# Side-chain substitutions in a minibinder against a bacterial universal stress protein

The target is a bacterial universal stress protein.

Target sequence: MADIKRILFATDFSDNSRYALTFAISFAQKYDAMLYVLHVIQQPSYPLGMYAEISFDAMDKFSQSISEAVQKEMQTLKEKDLKGCSKFECLIVHGTPFLEILRTAKEKNVELIVVGTHGRTGLDHVLFGSTAEKVVRRAPCPVLSVRLPGKEFKIA

Starting minibinder: MSKEEILEELYEYVKEKDAYLYEDDEFVSISYFSPHSGVFVEIVFNKNDKKALEAALEILKYILEN

Folding the sequences together gives this model.
């Protein structure tokens, strides 16, 4: 029997992500595991010259507004999707999504990473060209991707 | 179970459940599309890491049997 004690789930608060969360919760319940729910706030890159044109106050207010919106989304997720889950911790960080997912997975010593994805049909494999490829190649553990059912995915 | 035995069981599940497998010298990817639910899943793991193999087998069994 595999020793799955800690699971990392990465959310972008989309319907795909929320559907994938149901799998992460199911595994956490099956193994009585800690579920880490991570959201990464991706910040724009600012050229050096741009700092001179943007006031420090405007940048700070914008950043705080984003953080407050993310906190509200995470609270909704807690109340709606996680209310039946006894062992969870929600995390909000700033950075590049795939880097912060990998960092968190290593720091928390997780045995499974779960993500939602806009995938293709099972016949269109994007294993090493997908949004998850960067995570997969460096992840310290298996990566499970889940795609929402009923999503239209018709490319000739 | 040895790494080889776990891999053999994984391959049997892929064949039995009509899943798709891709692998190279380091990684295995197993994809499954459920015609009943319309769910598509993909699990990717290092095939040279016994802990990863054990976890992948448990996850795949759960997905394919539920």
């Amino acid at each position: 029997m595999a020793d799955i004690k800690r699971i990392l789930f990465a959310t972008d608060f989309s319907d795909n992500s929320r559907y994938a969360l149901t799998f992460a919760i199911s595994f956490a319940q099956k193994y009585d595991a800690m579920l880490y729910v991570l959201h990464v706030i991706q910040q724009p890159s600012y050229p050096l010259g741009m700092y001179a044109e943007i006031s420090f106050d405007a940048m700070d207010k914008f950043s705080q507004s984003i953080s407050e919106a993310v906190q509200k989304e995470m609270q909704t997720l807690k109340e709606k999707d996680l209310k039946g889950c006894s062992k969870f911790e929600c995390l909000i960080v700033h950075g590049t999504p795939f880097l912060e997912i990998l960092r968190t997975a290593k720091e928390k010593n997780v045995e499974l990473i779960v993500v939602g994805t806009h995938g293709r049909t099972g016949l269109d494999h994007v294993l090493f060209g997908s949004t998850a490829e960067k995570v997969v190649r460096r992840a310290p553990c298996p990566v499970l991707s889940v795609r929402l059912p009923g999503k239209e995915f018709k490319i000739a | 179970m040895s790494k080889e035995e776990i891999l053999e069981e994984l391959y049997e599940y892929v064949k039995e459940k009509d899943a798709y497998l891709y692998e190279d010298d380091e990684f295995v990817s197993i994809s499954y599309f459920s015609p009943h639910s319309g769910v598509f899943v993909e699990i990717v793991f290092n095939k040279n890491d016994k802990k990863a193999l054990e976890a992948a087998l448990e996850i795949l069994k759960y997905i394919l049997e539920n």

All structures and outcomes described here are computed predictions, with no measurement of affinity behind them.

## Phenylalanine 40 to methionine, isoleucine 43 to valine and phenylalanine 45 to leucine

This candidate comes out far behind the starting design in the prediction. All three positions lie on the binder's third strand, where Phe40 originally rests against target Arg147 and shares a backbone hydrogen bond with it, while Ile43 and Phe45 meet target Pro142. After the substitutions, the binder cannot be placed reliably. Shrinking three hydrophobic side chains may leave the strand poorly supported, although their separate effects are unknown. The starting design remains the parent sequence, on which the next candidate is built.

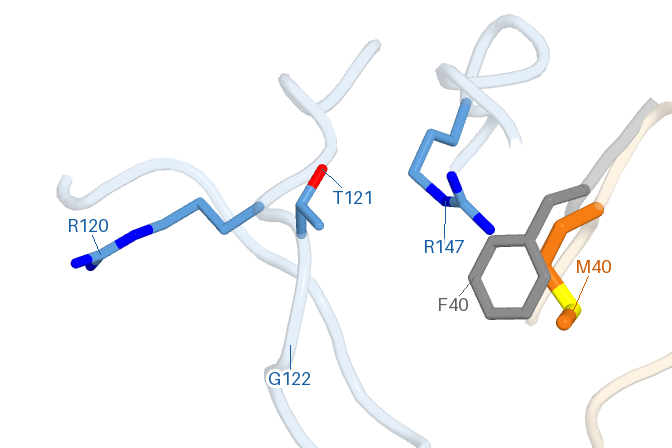
Phenylalanine 40 to methionine near Thr121, Gly122 and Arg147, with the old side chain in gray, the new one in orange and target residues in blue. In every panel, a dashed line is a polar contact in that particular model; the text counts only contacts that most of the models share.

## Phenylalanine 27 to histidine, isoleucine 43 to leucine and glutamate 58 to methionine

In the prediction, this combination comes out ahead and becomes the parent sequence. On the binder's second helix, Glu58 contacts target Ala2 and hydrogen-bonds to Tyr31. Met58 lies against both, adds target Ile4 and makes a backbone hydrogen bond to Tyr31. A flexible, uncharged chain plausibly suits this nonpolar patch better than a carboxylate.

Binder residue 43 moves from target Pro142 to Leu144, and His27, on the second strand, only grazes the target Arg137 that phenylalanine rested on. Binder Glu54 and Tyr62 also gain hydrogen bonds, to the target's Ala2 backbone and Ser26 respectively. No single substitution can be credited.

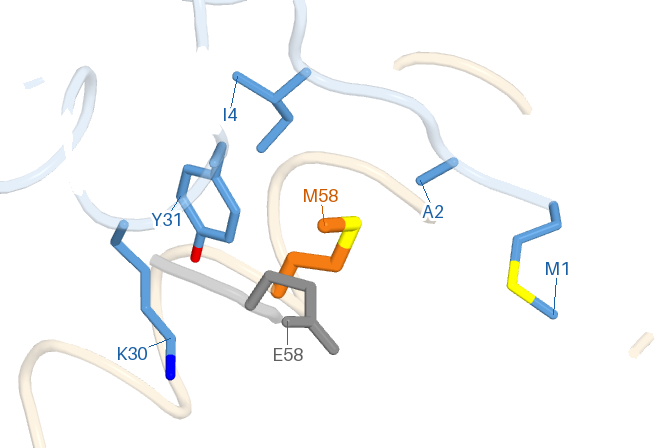
Glutamate 58 to methionine, with target Ala2, Ile4 and Tyr31.

## Alanine 55 to leucine

The leucine candidate comes out ahead in the prediction and is carried forward. From the second helix, Ala55 reaches only target Ile4 and Pro142, whereas Leu55 also reaches Ala2 and Glu111. Binder Ile59 gains contact with Pro142 as Ala52 loses it, and His27 settles against target Arg137. The gain belongs to this one substitution, probably because leucine fills a largely hydrophobic space that a methyl group leaves open.

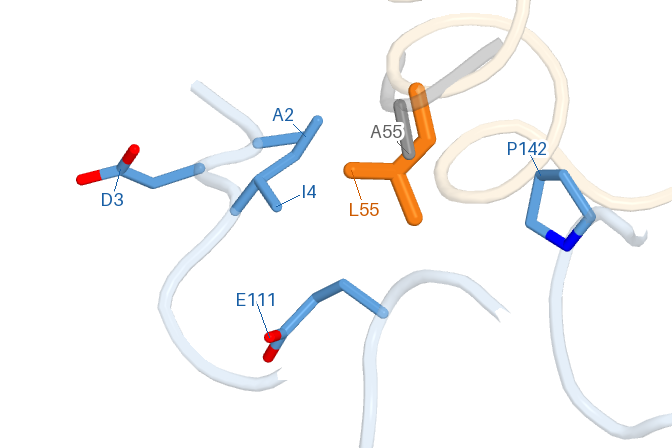
Alanine 55 to leucine, with target Ala2, Ile4, Glu111 and Pro142.

## Valine 41 to histidine, glutamate 42 to histidine and phenylalanine 45 to valine

These third-strand substitutions leave the candidate far behind in the prediction, and none is kept. His41 retains valine's contacts with target Phe23 and Val146 and adds a hydrogen bond to the Arg147 backbone. His42 keeps the backbone bond to target Ser145 while reaching Leu127 and Phe128, and Val45 still meets Pro142.

However, binder Phe40 loses both its packing and its backbone bond with Arg147, and Val39 leaves target Tyr19. The new contacts may come at the expense of the pairing between binder and target strands.

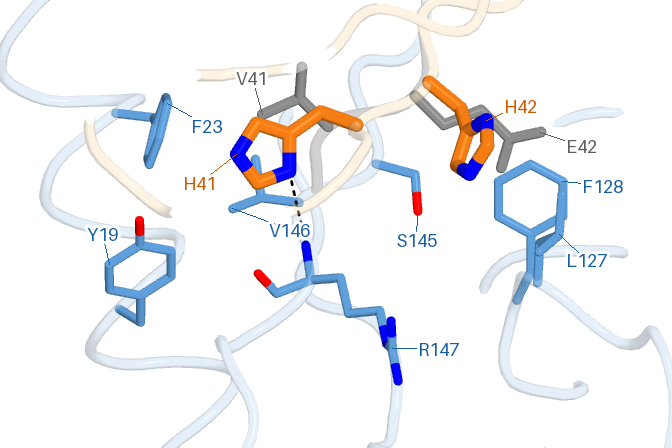
Valine 41 to histidine and glutamate 42 to histidine, with target Phe23, Leu127, Phe128 and Arg147.

## Phenylalanine 40 to tryptophan, valine 44 to threonine and isoleucine 63 to leucine

The prediction has this candidate coming out ahead, so it becomes the parent sequence. Trp40 preserves both interactions with target Arg147, and its larger ring extends to Leu123. Thr44, similar in shape to valine, keeps the contact with target Val136 and the backbone bond to Val143. On the second helix, residue 63 stays against target Phe27 but exchanges Leu144 for Phe23.

Nearby, binder Ser37 gains target Phe23, Val39 gains Val146, and Val41 shifts from Val146 to Leu144. Better hydrophobic fit around an intact strand pairing is a reasonable explanation, but the three contributions cannot be separated.

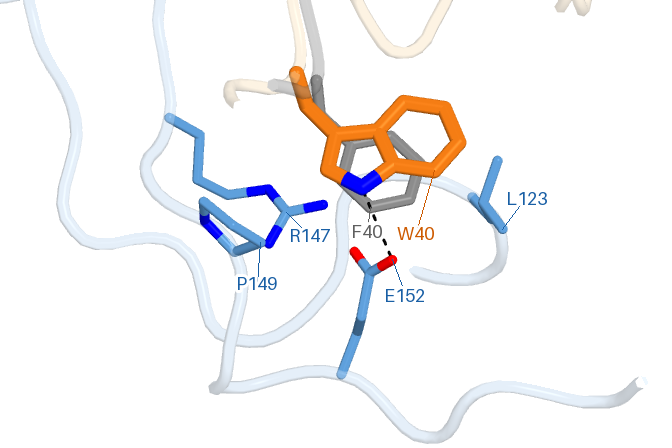
Phenylalanine 40 to tryptophan, with target Leu123, Arg147 and Pro149.

## Lysine 61 to arginine

This exchange comes out level with the parent sequence in the prediction and is not adopted. Neither side chain makes a lasting target contact from this position on the second helix, and the charge is conserved. Binder Trp40 loses target Leu123 despite being unchanged, which suggests that this contact is marginal.

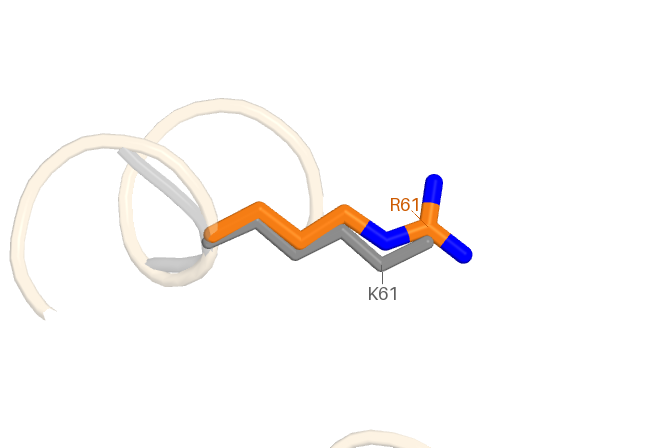
Lysine 61 to arginine, with no target residue close enough to be drawn.

## Methionine 1 to proline, alanine 52 to asparagine and tyrosine 62 to glutamate

The predicted outcome is about even, and the parent sequence stays. Binder residue 1 has no stable target contact in either form. On the second helix, Ala52 only brushes target Pro142, whereas Asn52 contacts Cys141 and hydrogen-bonds to the Pro140 backbone. Glu62 gives up tyrosine's packing and hydrogen bond with target Ser26, but remains against Phe27 and Lys30 and forms a salt bridge with the lysine. Gains and losses may cancel.

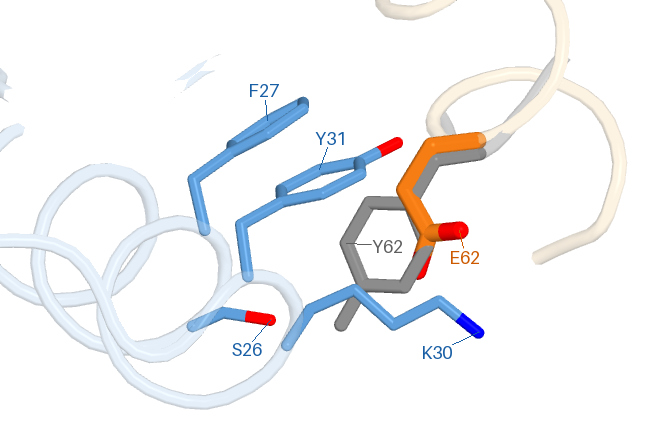
Tyrosine 62 to glutamate, with target Ser26, Phe27 and Lys30.

## Glutamate 42 to aspartate

Shortening this acidic side chain leaves the candidate level in the prediction, and glutamate is retained. Asp42 keeps the third strand's backbone bond to target Ser145 and adds a salt bridge with Arg147, while binder Trp40 again loses target Leu123. The ion pair may yield little because both charges must give up favorable interactions with water.

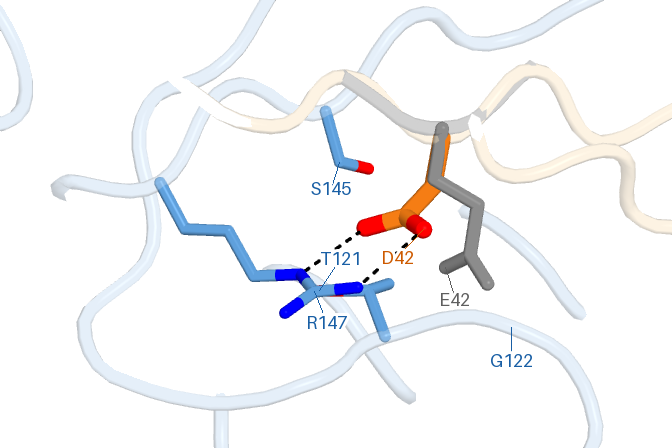
Glutamate 42 to aspartate, with target Thr121, Ser145 and Arg147.

## Glutamate 42 to aspartate, leucine 43 to valine and threonine 44 to valine

This candidate also comes out even in the prediction and is set aside. Asp42 repeats its salt bridge with target Arg147 and touches Thr121, while Val43 keeps leucine's contact with Leu144. Val44 meets target Val136 and bonds to the Val143 backbone just as threonine does, so the hydroxyl appears dispensable. Binder Leu63 loses target Phe27, but the strand pairing survives.

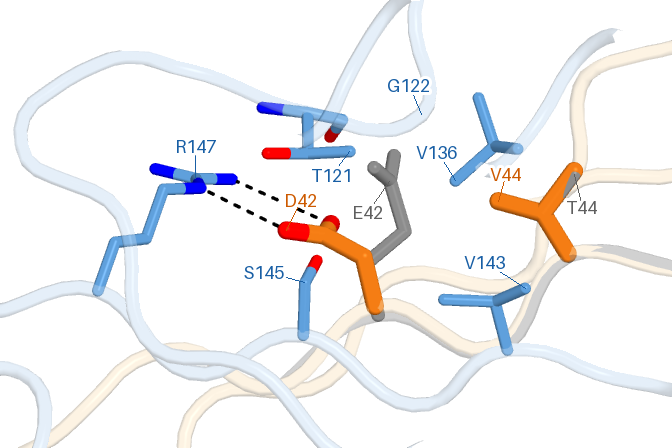
Glutamate 42 to aspartate and threonine 44 to valine, with target Val136, Val143, Ser145 and Arg147.

## Leucine 43 to valine

On its own, valine comes out neither ahead nor behind in the prediction, and leucine stays. Leu43 lies against target Leu144, whereas the shorter Val43 only skims Pro142, Val143 and Leu144. Close packing here seems unnecessary, which makes valine 43 an unlikely sole cause of the first candidate's large setback.

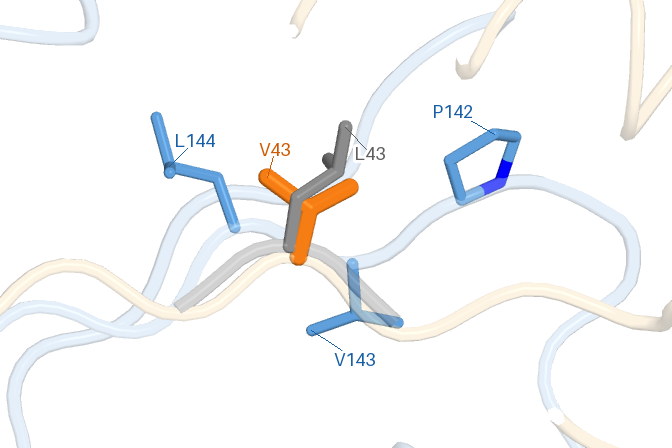
Leucine 43 to valine, with target Pro142, Val143 and Leu144.

## Methionine 1 to proline, serine 37 to glutamate and glutamate 42 to aspartate

Together these come out level in the prediction, leaving the parent sequence unchanged. Pro1 makes no lasting target contact, and Glu37, in the loop before the third strand, touches target Phe23 as serine does. Asp42 again pairs with target Arg147 without any overall benefit.

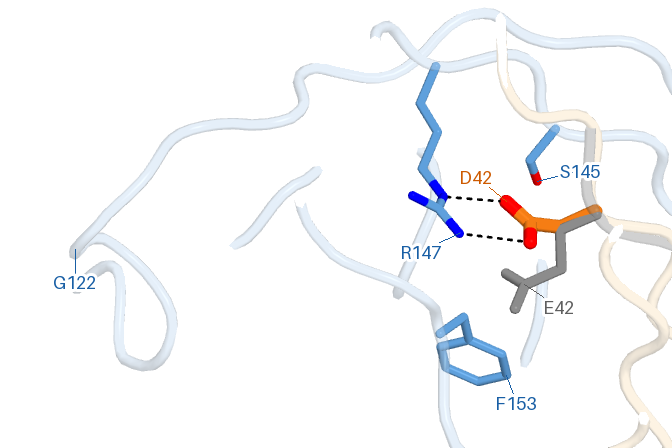
Glutamate 42 to aspartate, with target Gly122, Ser145 and Arg147.

## Tyrosine 22 to tryptophan

The prediction shows a tie, and tryptophan is not carried forward. On the binder's first strand, Tyr22 grazes target Asp124, while Trp22 grazes Arg137 instead. The position seems too peripheral for a larger ring to bury useful surface.

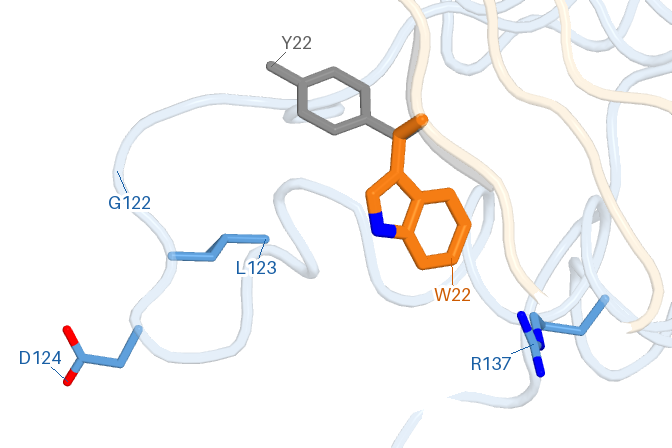
Tyrosine 22 to tryptophan, with target Asp124 and Arg137.

## Leucine 63 to lysine

This single substitution comes out far behind in the prediction and is discarded. Lys63 still lies against target Phe23 and Phe27, but the binder shifts on the target, with Ile59 losing target Pro142 and Trp40 losing Leu123. Isoleucine and leucine both offer these aromatic rings a nonpolar surface. Lysine brings a charge with no evident partner, and the cost of burying it probably displaces the helix.

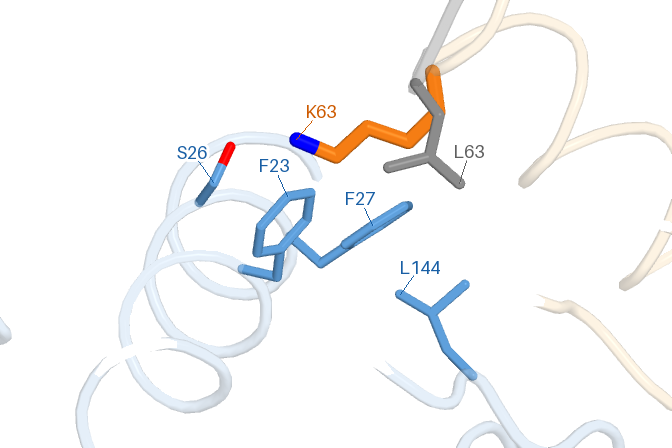
Leucine 63 to lysine, with target Phe23, Phe27 and Leu144.

## Tyrosine 22 to threonine, histidine 27 to threonine and tyrosine 32 to glutamate

With three rings removed from its first two strands, the candidate comes out behind in the prediction, and the parent sequence stands. Thr22 loses the faint contact with target Asp124, Thr27 loses histidine's packing against Arg137, and residue 32 has no stable target contact before or after. Binder Val41 also leaves target Leu144. Uncovering Arg137 may contribute, as may weaker packing within the binder's own sheet.

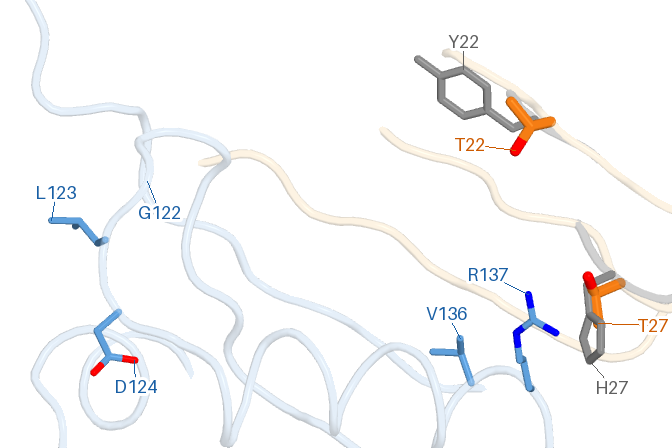
Tyrosine 22 to threonine and histidine 27 to threonine, with target Asp124, Val136 and Arg137.

## Serine 31 to aspartate, serine 37 to tyrosine and glutamate 54 to leucine

This set comes out behind in the prediction and is dropped. Where Ser37 touches only target Phe23, Tyr37 adds Thr22, a hydrogen bond to Ser26 and a backbone hydrogen bond to Tyr19. Leu54, on the second helix, meets target Ala2 as glutamate does, and residue 31 makes no lasting target contact in either form. These contacts do not explain the decline. One possibility is that aspartate, a poor strand former, weakens the binder's second strand.

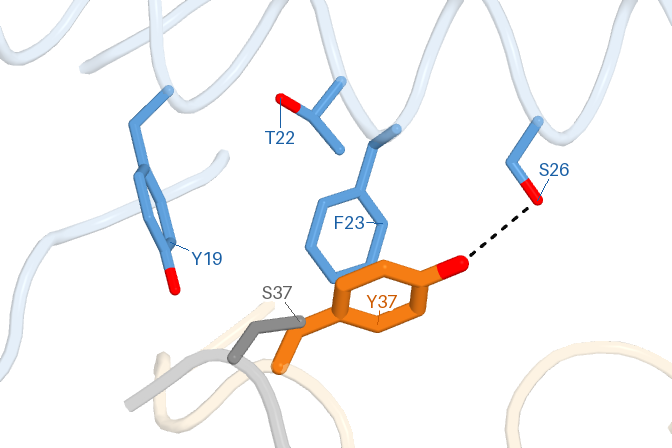
Serine 37 to tyrosine, with target Tyr19, Thr22, Phe23 and Ser26.

## Valine 41 to threonine

Threonine comes out level in the prediction, and valine is retained. Thr41 keeps target Phe23 but loses Leu144, while binder Ser37 and Val39 lose target Phe23 and Val146 respectively. A small, branched side chain suited to a strand may be sufficient here, even with a polar hydroxyl.

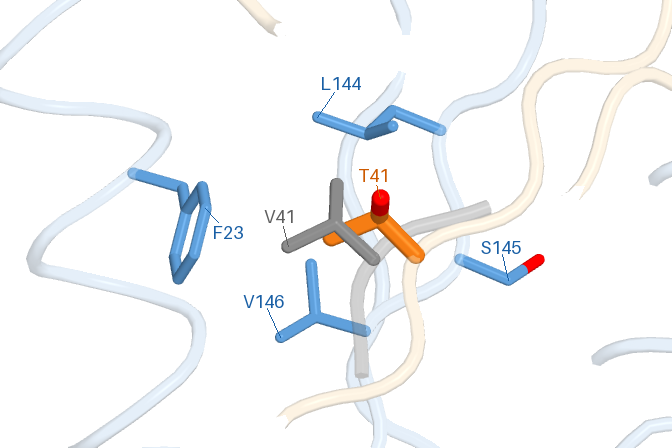
Valine 41 to threonine, with target Phe23, Leu144 and Val146.

## Glutamate 54 to arginine

Reversing this charge leaves the predicted outcome about even, so the parent sequence holds. Glu54 rests against target Ala2, which Arg54 only brushes. The position probably lies at the exposed rim of the interface, where either charge can remain in water.

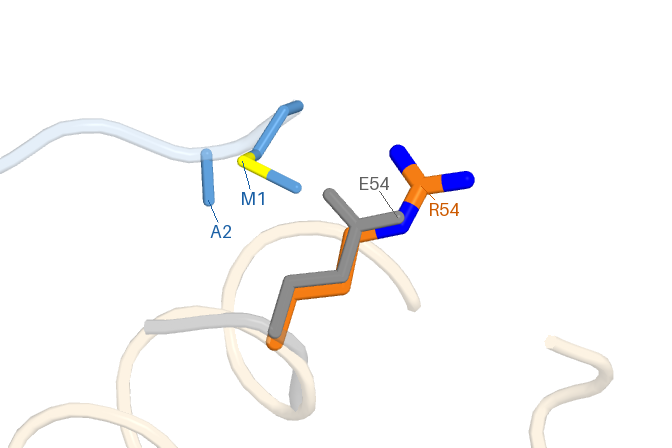
Glutamate 54 to arginine, with target Met1 and Ala2.

## Leucine 43 to isoleucine, alanine 52 to isoleucine and tyrosine 62 to glutamine

The candidate comes out level in the prediction and is not adopted. Residue 43 returns from target Leu144 to Pro142, while binder Leu63 picks up Leu144. Ile52 reaches target Cys141 and Pro142 more fully than alanine does. Gln62 loses target Ser26 but, like glutamate, stays against Phe27 and Lys30, suggesting that an aromatic ring is optional there.

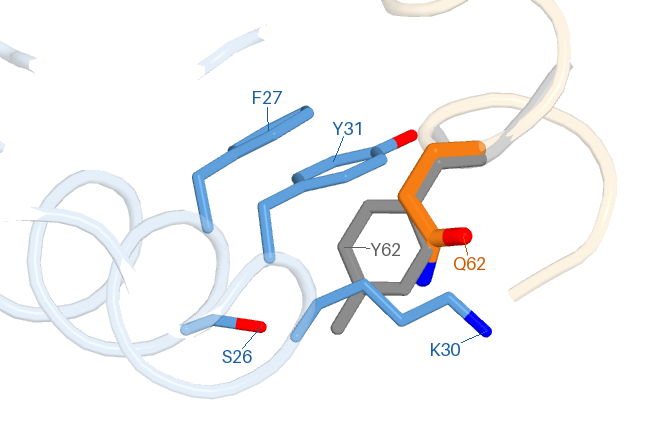
Tyrosine 62 to glutamine, with target Ser26, Phe27 and Lys30.

## Tyrosine 22 to arginine, histidine 27 to phenylalanine and glutamate 54 to valine

These substitutions come out even in the prediction, and the parent sequence is kept. Arg22 loses the slight contact with target Asp124, Val54 maintains contact with Ala2, and binder Met58 loses Ala2. The restored binder Phe27 lies against target Arg137 as histidine does, so either ring appears acceptable.

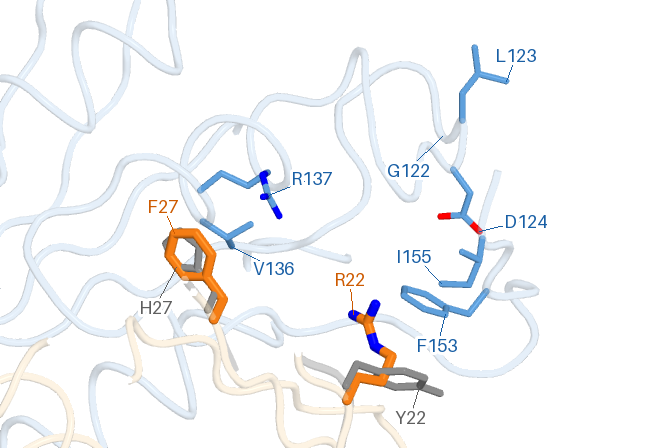
Histidine 27 to phenylalanine and tyrosine 22 to arginine, with target Asp124, Val136 and Arg137.

## What this target wants from a binder

The best design is the fifth candidate, which carries His27, Trp40, Leu43, Thr44, Leu55, Met58 and Leu63. It comes out far ahead of the starting design in the prediction, with a confidently modelled interface.

Final minibinder: MSKEEILEELYEYVKEKDAYLYEDDEHVSISYFSPHSGVWVELTFNKNDKKALELALMILKYLLEN

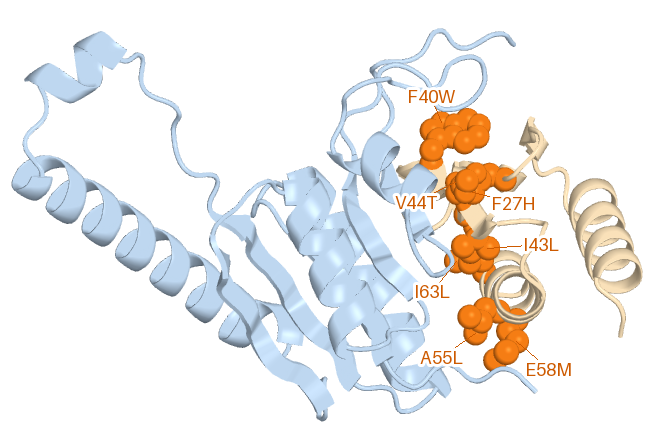
The whole final complex, with the target in pale blue, the binder in pale orange and side chains that differ from the start as orange spheres.

The predictions favor a binder strand whose residues 40, 42 and 44 share backbone hydrogen bonds with target Arg147, Ser145 and Val143. Along it, the favored designs have aromatic residues at 40 and 45, although neither is tested alone. Valine or threonine serves at 41 and 44, either acidic residue at 42, and leucine, isoleucine or valine at 43. Beside target Arg137, the best design offers a salt bridge from Asp24 and a ring at position 27.

The predictions also favor a hydrophobic helix face, with binder Leu55, Met58 and Ile59 around target Ile4 and Leu63 against target Phe23 and Phe27. Enlarging alanine 55 to leucine is the only gain traced to one substitution. Binder positions 22, 52, 54, 61 and 62 tolerate some variation, and the added salt bridges bring no net predicted benefit.

Above all, the predictions disfavor lysine at position 63 and combinations that disturb the strand pairing near target Arg147. Removing several rings from the binder's sheet at once is also unfavorable, and extra contacts alone do not ensure better predicted binding.